Designing a minibinder against a DUF1273 domain-containing protein

The binder covers a mostly helical surface of a DUF1273 domain-containing protein from Bacillota, where hydrophobic side chains lie among glutamates and lysines, with loops along the edge. Nothing described here has been made or tested, so all structures and effects on binding are computed predictions.

Target sequence: MRKDITEYKMATITGRQLKIEQTELPENIRRVAFTGHRDLKKYPDFSALKLYEAAEKCILRGAKEFYCGMARGFDLLAGECVLSLKKLYPDIKLVAYIPFETQYETMTDEEIARYMHLKDCADPLLSETFFDSYVRWCMTYRDDRLVEKADVLIAFLREEKGGTAYTVKKFLRKKGDAVLYV

Starting binder: SIYYYMAELLFNKIILYKQKERQGDPEAAELLELAEYFQNVLLQSDSEEKKEEAAEAVLEVIEENQ

The 66-residue binder has three helices. Helix 1 supplies most of the interface, laying F11, I14 and I15 against the target, while helix 2 adds Q39 and L43. Each design is compared with its parent sequence, the best one so far.

The first design, Y3I/A7L/L42I, is predicted to bind far more weakly. In the parent sequence, Y3 rests on target E110 and A113, A7 meets target E80, and L42 grazes target E110. The variant cannot be placed reliably, so contacts do not explain the loss.

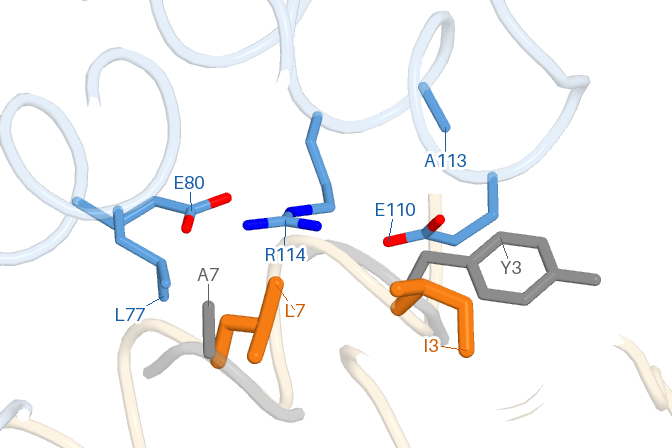
Y3I and A7L overlaid on the parent's pose near target E80, E110 and A113, with old side chains gray, new ones orange and target residues blue. Throughout, dashed lines are the polar contacts of just the one model drawn; the description keeps to bonds found in a majority of the models.

Q39T is predicted to diminish binding sharply. Glutamine lies against target F46 and hydrogen-bonds to the backbone of F46 and A48, whereas threonine only brushes A48. The short, branched side chain probably lacks the reach needed here.

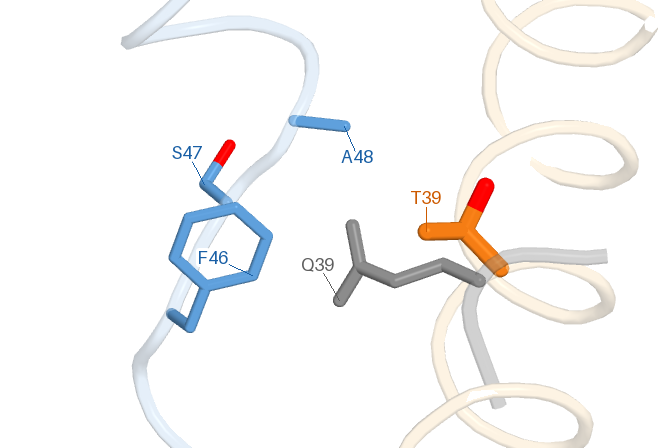
Q39T beside target F46, S47 and A48.

I14L leaves predicted binding about the same. Leucine keeps isoleucine's contacts with target A48 and L49 but loses Y52, which suggests that this last contact is dispensable.

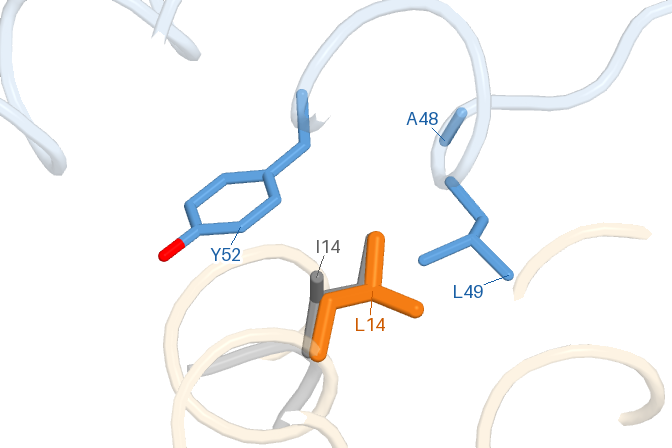
I14L with target A48, L49 and Y52.

Q39M is predicted to boost binding, and it joins the parent sequence. Methionine gives up the backbone hydrogen bonds and settles against target A48, while binder E8 gains contacts with target L83 and S84. Since threonine also loses those bonds, length and flexibility may matter more here than polarity.

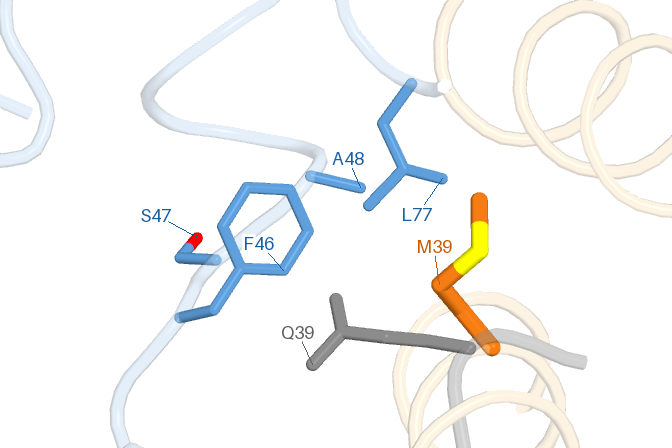
Q39M among target F46, S47, A48 and L77.

With A7G/K18M/E36A, predicted binding is much weaker. No reliable placement emerges, but the mutations remove the side chains behind K18's salt bridge to target E53 and E36's hydrogen bonds to target S47 and A48. Glycine may also destabilize helix 1. These effects cannot be separated.

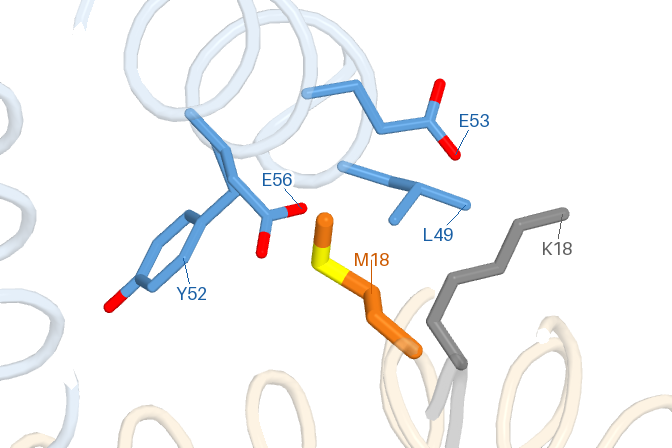
K18M near target L49, Y52, E53 and E56.

N12Q/K18H/E36D is predicted to bind far more weakly. Position 12 loses its hydrogen bond to target S84, and histidine replaces the salt bridge to target E53 with hydrogen bonds to Y52 and E53. Aspartate, one carbon shorter than glutamate, no longer bonds to target S47 or A48. Any of these changes could contribute.

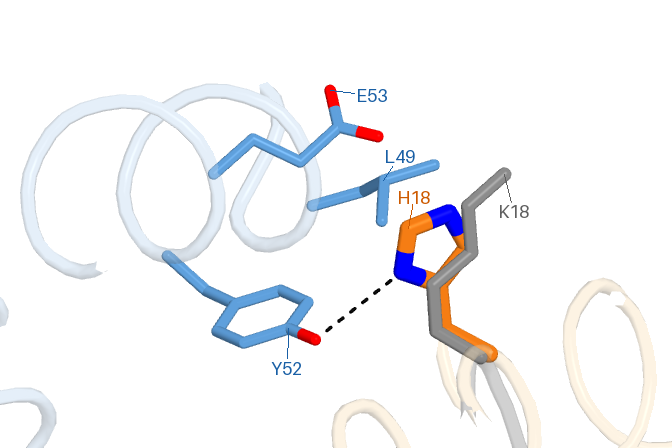
K18H beside target L49, Y52 and E53.

E8K greatly diminishes predicted binding. Glutamate forms a salt bridge with target K87, hydrogen-bonds to H117 and lies against E80 and L83. Lysine loses these contacts and brings its positive charge close to target K87, so repulsion is a likely cause.

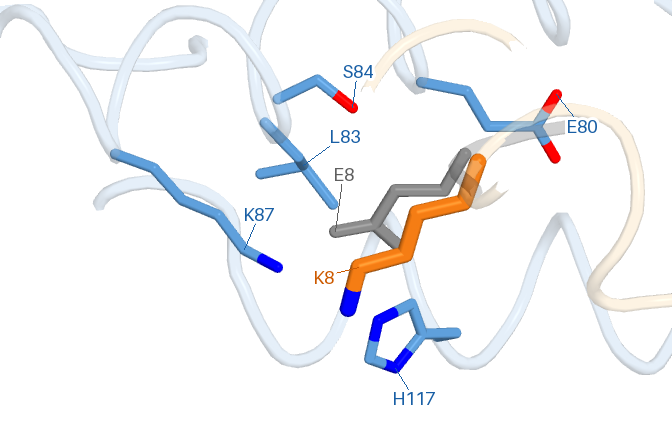
E8K with target E80, L83, S84, K87 and H117.

The L43K design is expected to bind much more weakly. Leucine sits against the hydrophobic target residues F46 and L77. Lysine keeps F46 and reaches target L40 and the Y43 backbone, but leaves L77, and neighboring binder Q44 loses contacts too. The new interactions probably cannot repay the cost of putting a charge in a nonpolar patch.

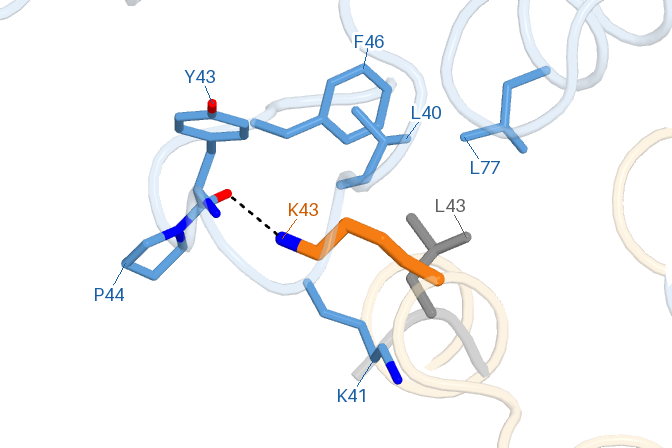
L43K among target L40, Y43, F46 and L77.

A7F/N12D/Q19R is predicted to bind more tightly, and all three helix 1 mutations are carried forward. Phenylalanine presses against target L77, E80 and R114, which alanine hardly reaches. Aspartate keeps the hydrogen bond to target S84 and adds a salt bridge to K87. Arginine turns glutamine's glancing contacts into a salt bridge with target E56 and a hydrogen bond to Y89. Both fuller packing and complementary charges plausibly help.

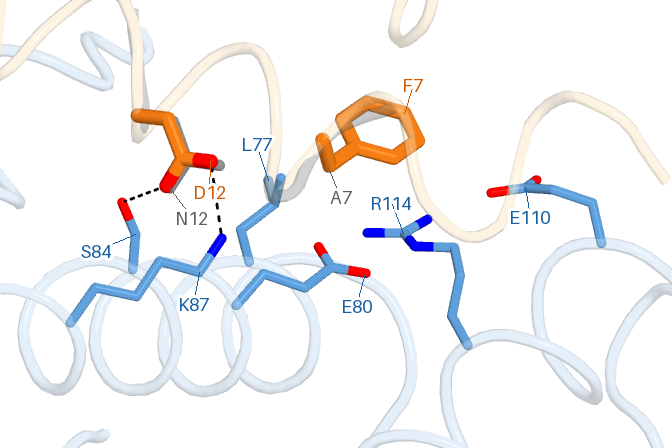
A7F and N12D with target L77, E80, S84, K87 and R114.

F7L is predicted to diminish binding. Leucine touches the same target residues, L77, E80 and R114, so the list of partners does not explain the loss. The broad aromatic ring may simply cover them better.

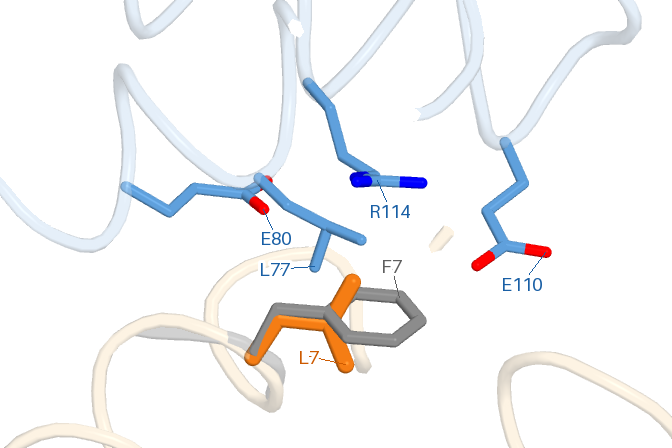
F7L beside target L77, E80, E110 and R114.

E36L makes little difference to predicted binding. This helix 2 position trades a hydrogen bond to target S47 for nonpolar contact with L49, apparently an even exchange.

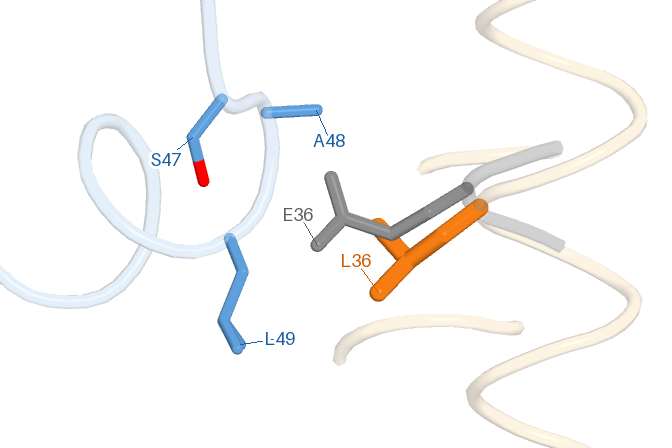
E36L near target S47, A48 and L49.

For F7Y/F11W/K18L, the prediction is far weaker binding. Tyrosine adds a hydrogen bond to target E110. Tryptophan retains F11's contacts with target A48, L51, L77, E80 and C81, adding Y52 and a bond to the L77 backbone. However, binder positions 14 and 18 lose target L49, and binder R19 and R22 lose hydrogen bonds. The larger rings may displace helix 1, though no mutation is tested alone.

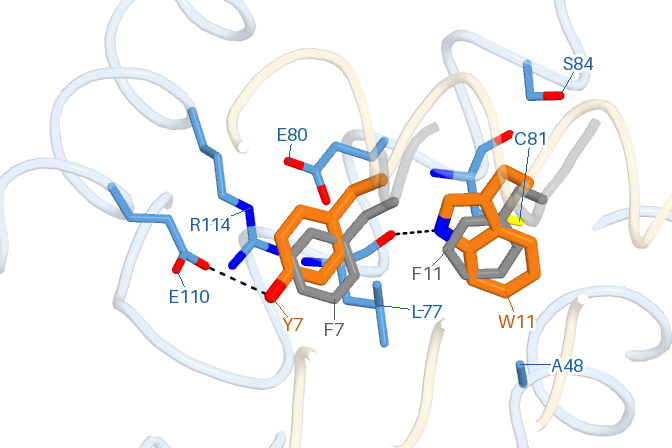
F11W and F7Y among target A48, L77, E80, C81 and E110.

E8L is predicted to leave binding essentially unchanged. Leucine gives up the salt bridge to target K87, keeps L83 and adds contact with E80. Taken with E8K, this suggests that packing can substitute for the salt bridge, while a positive charge is poorly tolerated.

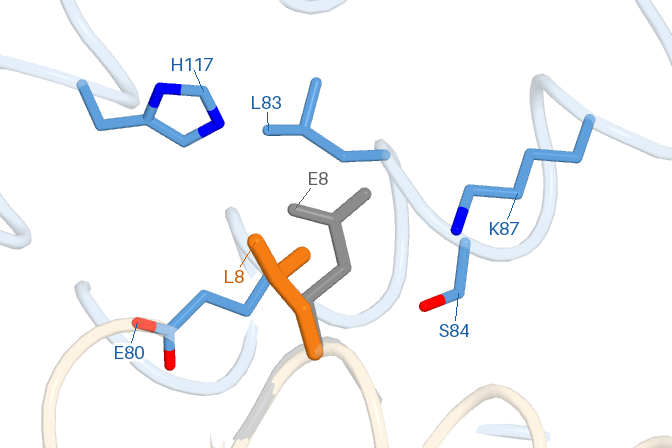
E8L with target E80, L83, S84 and K87.

S1R/F7M/F11Y is predicted to bind more weakly. Position 1 has no lasting target contact in either form. Methionine meets the same target residues as F7, and tyrosine gains a hydrogen bond to the backbone of target A48 but loses L51. Removing the ring at 7 or burying a hydroxyl at 11 could be responsible.

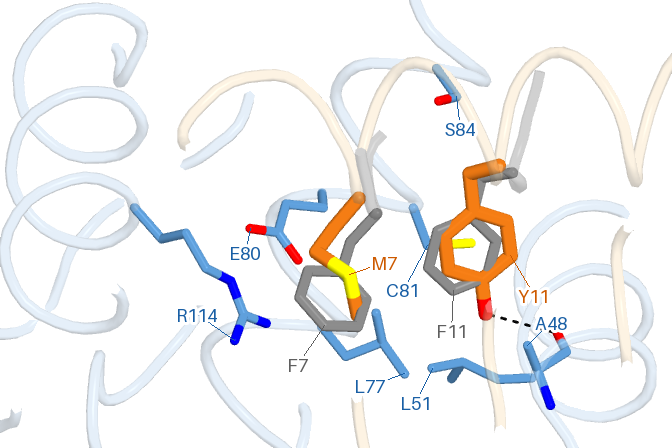
F11Y and F7M near target A48, L51, L77, E80 and R114.

K13S has no clear effect on predicted binding. Although it lies in helix 1, neither side chain steadily engages the target, which probably explains the tolerance.

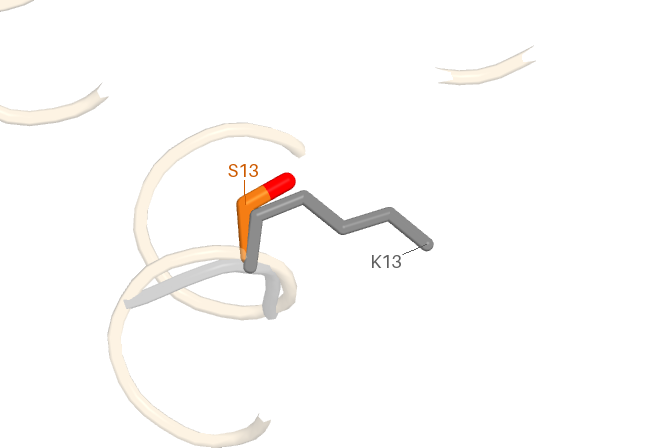
K13S, with no target residue near enough to draw.

The L42Q design is predicted to bind about as tightly as the parent sequence. Neither leucine nor glutamine holds a target contact at this helix 2 position, so its polarity seems to matter little.

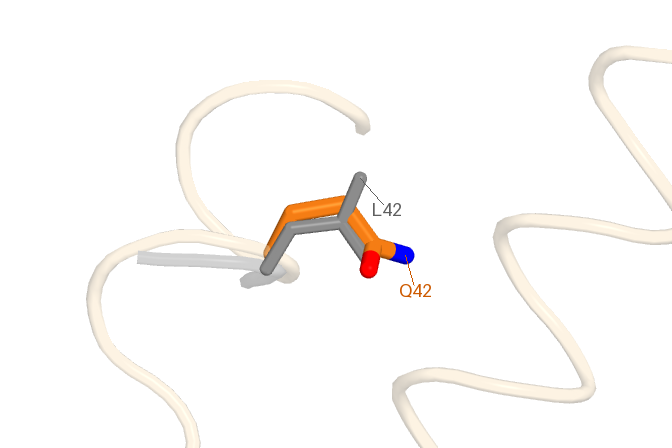
L42Q, with no target residue in range to show.

With E36Q, predicted binding stays about level. Glutamine loses the hydrogen bond to target S47 and only skims S47 and L49. As with E36L, the bond appears dispensable in this parent sequence.

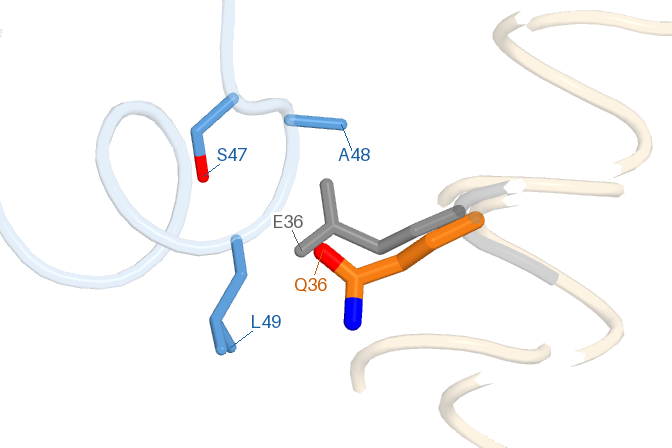
E36Q beside target S47, A48 and L49.

The best design overall carries A7F/N12D/Q19R/Q39M. Its interface is modelled with confidence, and it is predicted to bind far more tightly than the starting binder.

Final binder: SIYYYMFELLFDKIILYKRKERQGDPEAAELLELAEYFMNVLLQSDSEEKKEEAAEAVLEVIEENQ

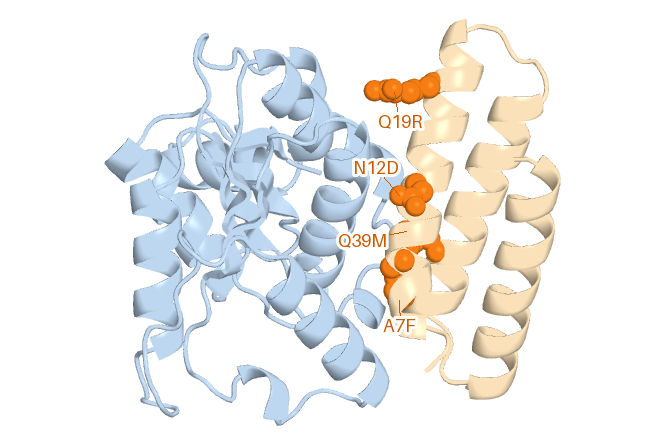
The final complex, with the target pale blue, the binder pale orange and side chains changed from the start as orange spheres.

The predictions favor a binder whose first helix presents a hydrophobic center: phenylalanine at 7 over target L77, E80 and R114, phenylalanine at 11 among target A48, L51, L77 and C81, and aliphatic residues at 14 and 15 against target L49, Y52 and L85. Complementary charges flank this center, with binder E8 and D12 facing target K87, and binder R19 and R22 facing the acidic patch of target E53 and E56. On helix 2, the predictions favor a long, flexible methionine at 39 and a nonpolar leucine at 43. Binder positions 13 and 42 tolerate the changes tried, 36 accepts leucine or glutamine, and 8 accepts leucine.

The predictions argue against lysine at 8 or 43, a short, branched residue at 39, and leucine in place of the ring at 7. Larger or more polar rings at 7 and 11 also look unfavorable despite their added hydrogen bonds, though that evidence comes only from combined mutations.